# Changing a minibinder against the quinol monooxygenase YgiN

The binder covers a mostly helical surface of YgiN from Geoalkalibacter ferrihydriticus, where nonpolar side chains lie among charged and polar ones. Every structure and binding outcome described here is computed, not measured.

Target sequence: MPLAGAKGYFMIEANIRINVPPSKRLDFLQTLQAALEVVRQEPGCLSCNCFTDVEEENAFVFKEVWDTREDLETHMQSVIFNALIGALSQLENKPEIRFNTISSSVGLESFDSERSSTLPGHKELLPSLSSILNGDSPARH

Starting binder, 85 residues: SALRDLLLGRGFAAVRITASAIKYIAKHADLGKPLTEDDIQAVVDFIKEKHPDDVAKGRITEEMLEDLAKAVHAELSRRWRKAQQ

The binder's first helix makes most of the contacts, along a target stretch from Asp27 to Val38 and another from Val79 to Ala87. Its second helix meets target Ser78 and Val79.

## Round 1: Leu3 to Glu, Lys27 to Arg, Glu62 to Asp

Binder Leu3 and Lys27, in helix 1, and Glu62, in helix 4, have no consistent contact with the target. With all three changed, predicted binding is much stronger, and this becomes the current lead.

The new residues also stay clear of the target. However, binder Arg4 gains a hydrogen bond to the target's Gln90 backbone and touches its Glu92, binder Asp5 meets target Lys24, and binder Gln41 loosens from target Val79. The start of helix 1 may settle better, though no single change can be credited.

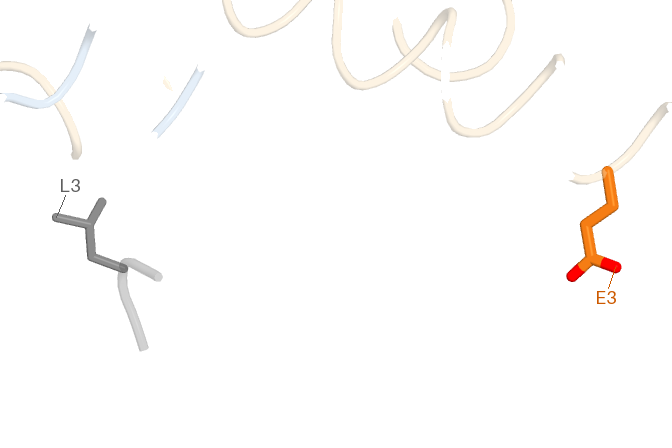
Leu3 to Glu, with the old binder laid onto the new pose: old side chain gray, new orange, and no target residue (otherwise blue) near enough to draw. In every panel, a dashed line is a polar contact in that particular model; some don't hold up in repeat predictions, and the text doesn't count them.

## Round 2: Phe12 to Tyr, Val15 to Tyr

In helix 1, binder Phe12 rests against target Asp27, Phe28, Thr31 and Ala87, and binder Val15 against target Thr31, Ala83 and Leu84. The variant comes out far behind in the prediction. It has no reliable placement, perhaps because tyrosine overfills the valine's space or buries an unpaired hydroxyl.

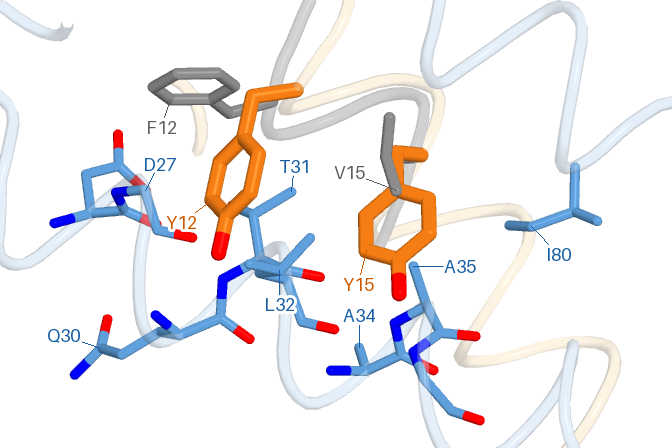
Phe12 to Tyr and Val15 to Tyr, overlaid on the earlier pose near target Asp27, Phe28, Thr31 and Ile80.

## Round 3: Lys23 to Arg, Ile40 to Met

Binder Lys23, in helix 1, forms a salt bridge with target Glu37, while Ile40, in helix 2, touches target Val79. Predicted binding is much weaker.

Arginine keeps the bridge, but methionine only grazes Val79, and the binder's own Glu37 loses its contact with target Ser78 and its hydrogen bond to the Val79 backbone. The disturbance around helix 2 casts suspicion on methionine.

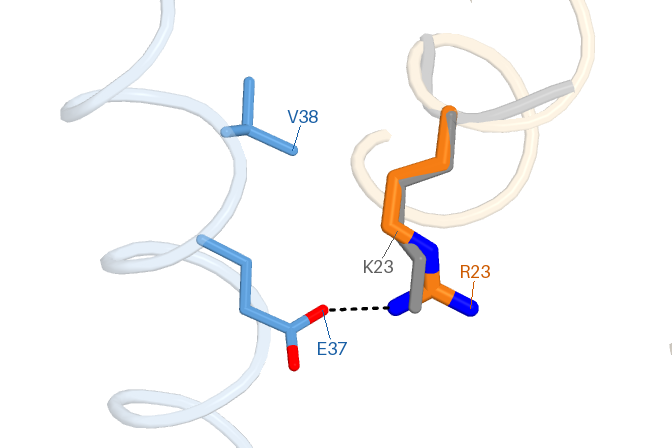
Lys23 to Arg beside target Glu37 and Val38.

## Round 4: Leu7 to Val, Phe12 to Ala

Binder Leu7, in helix 1, touches target Gln90, and binder Phe12 covers the patch around target Phe28. Shrinking both leaves the design far behind in the prediction, without a dependable pose. Lost packing or valine's poor fit to helices could contribute, but the two changes cannot be separated.

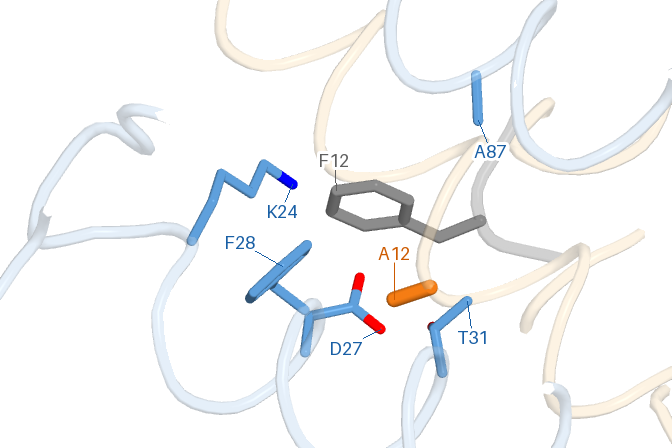
Phe12 to Ala, overlaid on the earlier pose near target Asp27, Phe28, Thr31 and Ala87.

## Round 5: Ile40 to Tyr

Binder Ile40, which lies against target Val79, now changes alone. The result is much weaker predicted binding.

Tyrosine still touches Val79, but the binder shifts. Its Arg10 backbone bonds to target Gln90 and its Phe12 reaches target Leu88, while its Arg4 and Asp5 lose the contacts gained in round 1. The bulky ring probably levers the binder out of position.

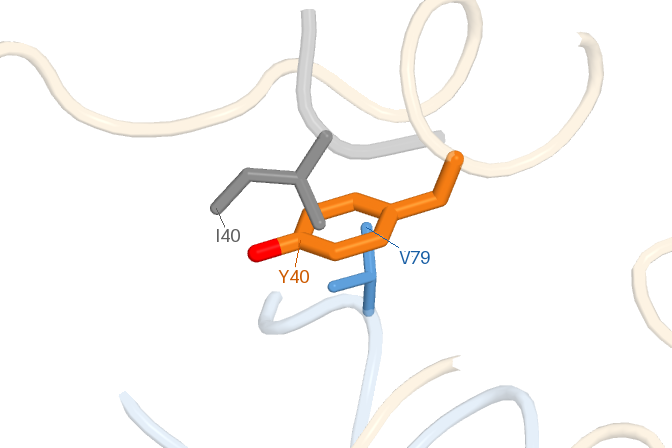
Ile40 to Tyr beside target Val79.

## Round 6: Arg16 to Asn, Ile22 to Leu, Glu37 to Tyr

In helix 1, binder Arg16 pairs with target Asp27 and touches Thr31, and binder Ile22 meets target Val38. Binder Glu37 touches target Ser78 and Val79, bonding to the latter's backbone. Together the changes fall far behind in the prediction.

Asn16 hydrogen-bonds to Thr31 but cannot form the salt bridge, Leu22 touches both valines, and Tyr37 keeps the packing without the backbone bond. Binder Leu8 also leaves target Pro21. The lost polar links may outweigh the additions.

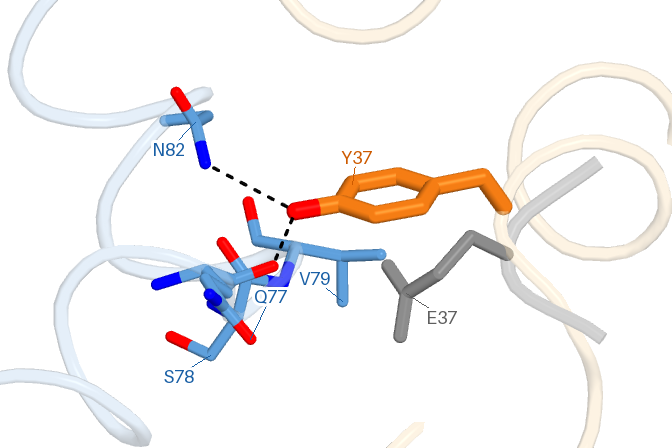
Binder Glu37 to Tyr near target Ser78 and Val79, with the old binder laid onto the new pose.

## Round 7: Arg16 to Val, Glu37 to Gln, Gln41 to Asp

Binder Arg16 bridges to target Asp27, while binder Glu37 bonds to target Val79, which Gln41 of helix 2 only brushes. Predicted binding weakens sharply, and no trustworthy pose emerges. Losing a charge pair while putting a branched valine into the helix is one plausible cause.

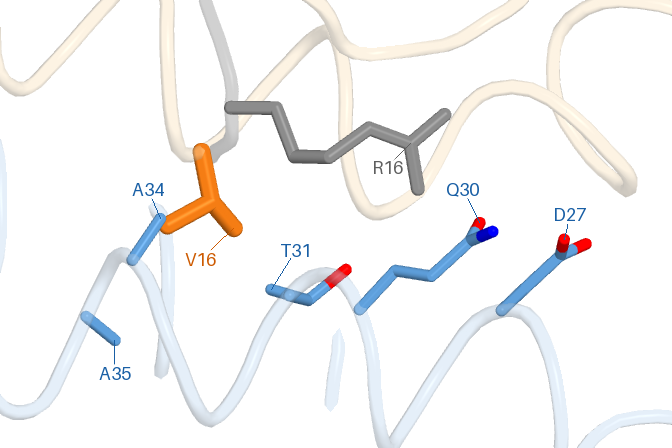
Arg16 to Val near target Asp27, Gln30 and Thr31.

## Round 8: Leu8 to Asn, Arg16 to Ser

Binder Leu8, in helix 1, nestles among target Pro21, Lys24, Gln90 and Leu91, and binder Arg16 contacts target Asp27 and Thr31. This pair of changes comes out far behind in the prediction. The binder's placement is uncertain, possibly because short polar side chains supply neither leucine's nonpolar surface nor arginine's reach.

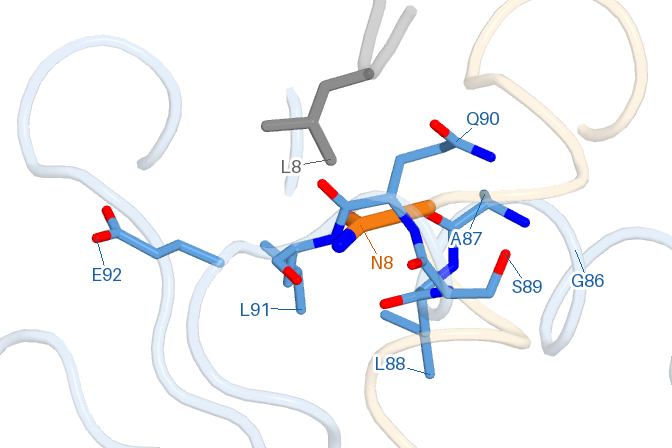
Leu8 to Asn, overlaid on the earlier pose near target Ala87, Gln90 and Leu91.

## Round 9: Leu8 to Ile

Binder Leu8, in the same niche beside target Pro21, becomes its isomer. Predicted binding is about the same, so the round 1 design remains the current lead. Isoleucine loses Pro21 but keeps target Lys24, Gln90 and Leu91, suggesting that a similar nonpolar side chain suffices.

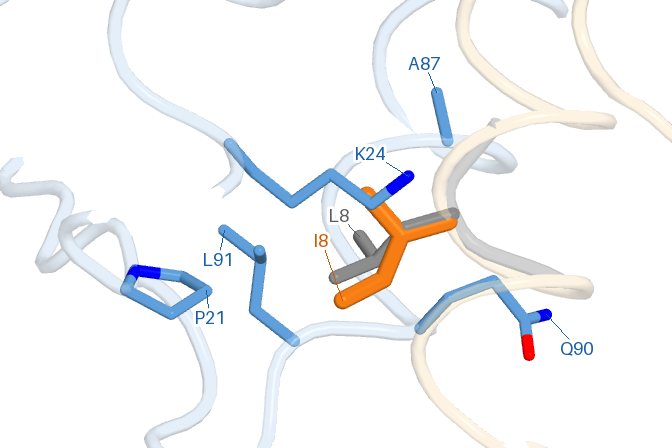
Leu8 to Ile among target Pro21, Lys24, Gln90 and Leu91.

## Round 10: Leu7 to Ala, Phe46 to Tyr

Binder Leu7 leans on target Gln90, whereas Phe46, in helix 2, makes no lasting target contact. The variant comes out ahead in the prediction, and both changes are kept.

Alanine still touches Gln90, and tyrosine stays off the interface. Alanine suits helices, but the contacts do not explain the gain.

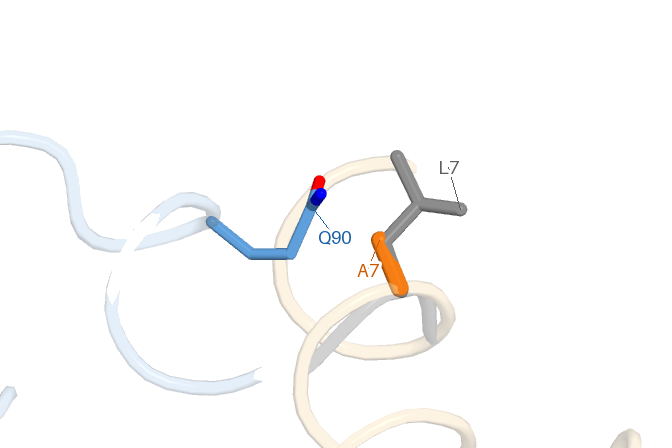
Leu7 to Ala beside target Gln90.

## Round 11: Ala7 to Tyr, Phe12 to Tyr

Binder Ala7 touches target Gln90, and binder Phe12 spans target Asp27, Phe28, Thr31 and Ala87. With two tyrosines, predicted binding is much weaker.

Tyr7 retains Gln90, but Tyr12 loses Ala87. The binder's Asp5 backbone no longer bonds to target Lys24, and its Leu8 leaves target Pro21. Added bulk may displace this end of helix 1.

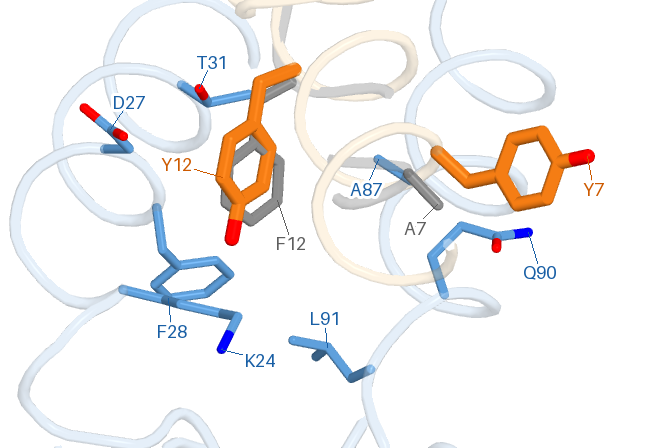
Ala7 to Tyr and Phe12 to Tyr near target Asp27, Phe28, Ala87 and Gln90.

## Round 12: Gly58 to Tyr

Binder Gly58 sits in helix 3 with no regular target partner. Predicted binding is stronger with tyrosine, making this the current lead.

Tyr58 has no partner either. Elsewhere, binder Arg16 gains a hydrogen bond to target Thr31, binder Ala19 meets target Val38, and binder Glu75 meets target Ser78, while binder Glu37 and Ile40 release target Val79. The effect appears indirect: replacing flexible glycine may adjust how the helices sit.

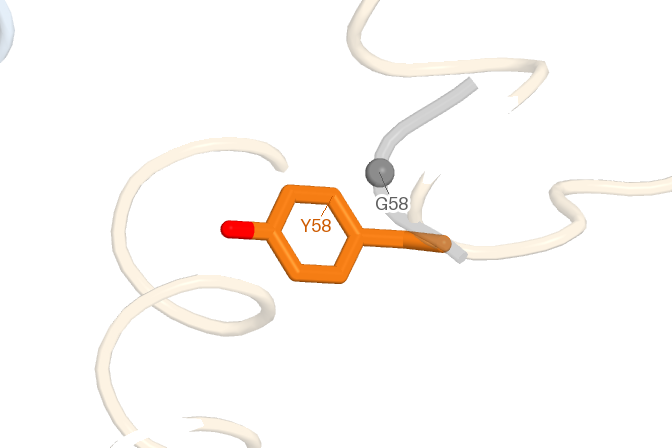
Gly58 to Tyr, with the old binder laid onto the new pose and no target residue near enough to draw.

## Round 13: Phe12 to Ser

Binder Phe12 still covers target Asp27, Phe28, Thr31 and Ala87. Serine comes out about level in the prediction and is not adopted.

It hydrogen-bonds to Asp27 and touches Thr31, while binder Leu8 reaches target Phe28 and binder Val15 loses target Leu84. The new contacts may compensate for the ring, which is dispensable in this design.

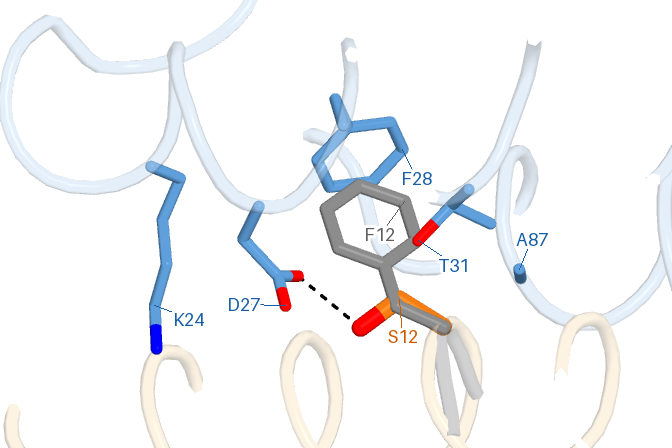
Phe12 to Ser near target Asp27, Phe28 and Thr31.

## Round 14: Phe12 to Tyr, Arg16 to Leu, Lys23 to Leu

Binder Phe12 lies against target Phe28, and binder Arg16 and Lys23 form salt bridges with target Asp27 and Glu37, respectively. Predicted binding is far weaker, with no credible pose. Leucines cannot pair with either acid, a likely cost, although tyrosine may also contribute.

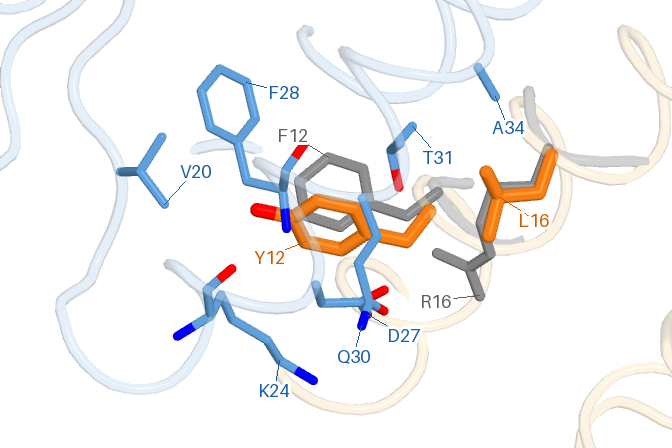
Phe12 to Tyr and Arg16 to Leu, overlaid on the earlier pose near target Asp27, Phe28 and Thr31.

## Round 15: Gly9 to Asn, Lys23 to Arg, Ala71 to Arg

Binder Gly9, in helix 1, skims target Lys24 and Asp27, and binder Ala71, in helix 4, skims target Val79. Binder Lys23 contacts target Glu37 and Val38. Predicted binding is essentially unchanged, and the current lead stays.

Asn9 hydrogen-bonds to Lys24, Arg23 preserves lysine's contacts, and Arg71 remains marginal. Binder Leu8 loses target Pro21 and binder Arg16 loses its salt bridge, so gains and losses may cancel.

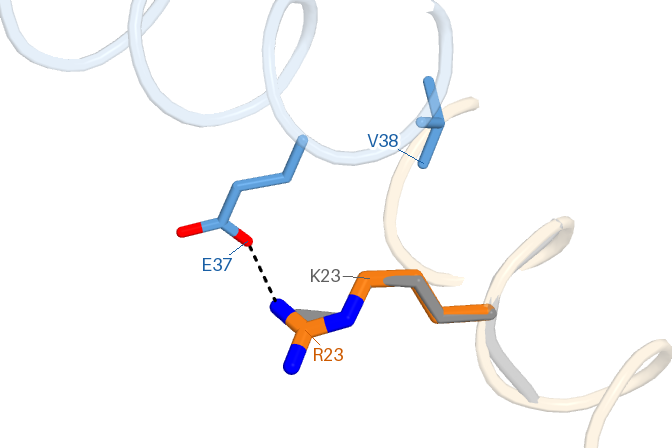
Lys23 to Arg next to target Glu37 and Val38.

## Round 16: Thr18 to Ile, Glu75 to Arg

Binder Thr18, in helix 1, touches target Val79 and Ile80. Binder Glu75, in helix 4, touches target Ser78 and bonds to the Val79 backbone. The variant comes out behind in the prediction and is set aside.

Isoleucine keeps threonine's contacts, while arginine touches Val79 but bonds to the target's Gln77 backbone instead. Binder Ala19 loses target Val38, and binder Arg79 loses target Glu42. Swapping a hydrogen-bond acceptor for a donor may unsettle helix 4, though isoleucine could share responsibility.

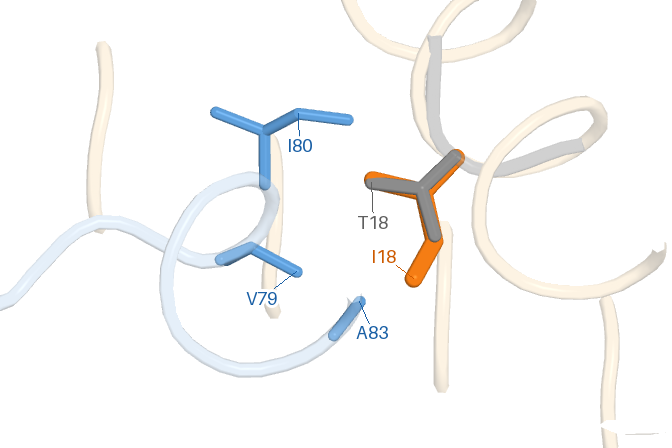
Thr18 to Ile near target Val79, Ile80 and Ala83.

## The resulting design

The best design is that of round 12, with much stronger predicted binding than the start and a confidently modelled interface. It carries Leu3 to Glu, Leu7 to Ala, Lys27 to Arg, Phe46 to Tyr, Gly58 to Tyr and Glu62 to Asp.

Final binder: SAERDLALGRGFAAVRITASAIKYIARHADLGKPLTEDDIQAVVDYIKEKHPDDVAKYRITDEMLEDLAKAVHAELSRRWRKAQQ

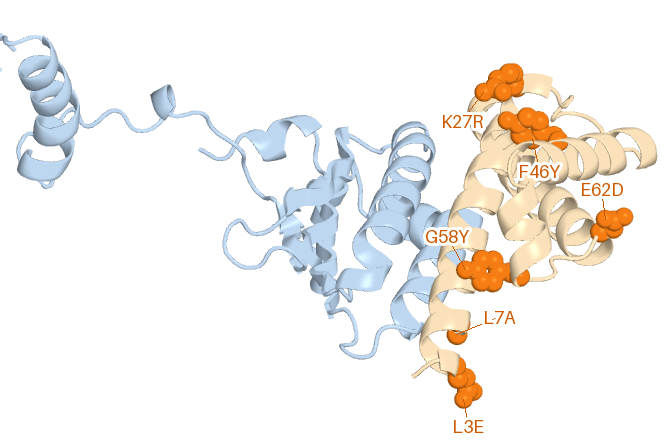
The final complex, with the target pale blue, the binder pale orange and side chains that differ from the start as orange spheres.

## What this target wants from a binder

The predictions favor an interface carried by helix 1. Binder position 8 suits leucine or isoleucine, and the modest side chains of Val15, Thr18, Ala19 and Ile22 cover the target's nonpolar surface. Position 12 accepts phenylalanine or serine. Positive side chains at 16 and 23 face target Asp27 and Glu37, although the Asp27 bridge is not indispensable.

At the edges, binder Arg4 and Glu75 bond to the target backbone at Gln90 and Val79, and binder Lys82 pairs with target Glu70. Positions outside the interface also deserve attention, since most retained changes lie there.

The predictions disfavor tyrosine at binder position 40. They also argue against tyrosine at 7, 12 or 15, asparagine at 8, arginine at 75 and replacing Arg16, though that evidence comes only from combined changes.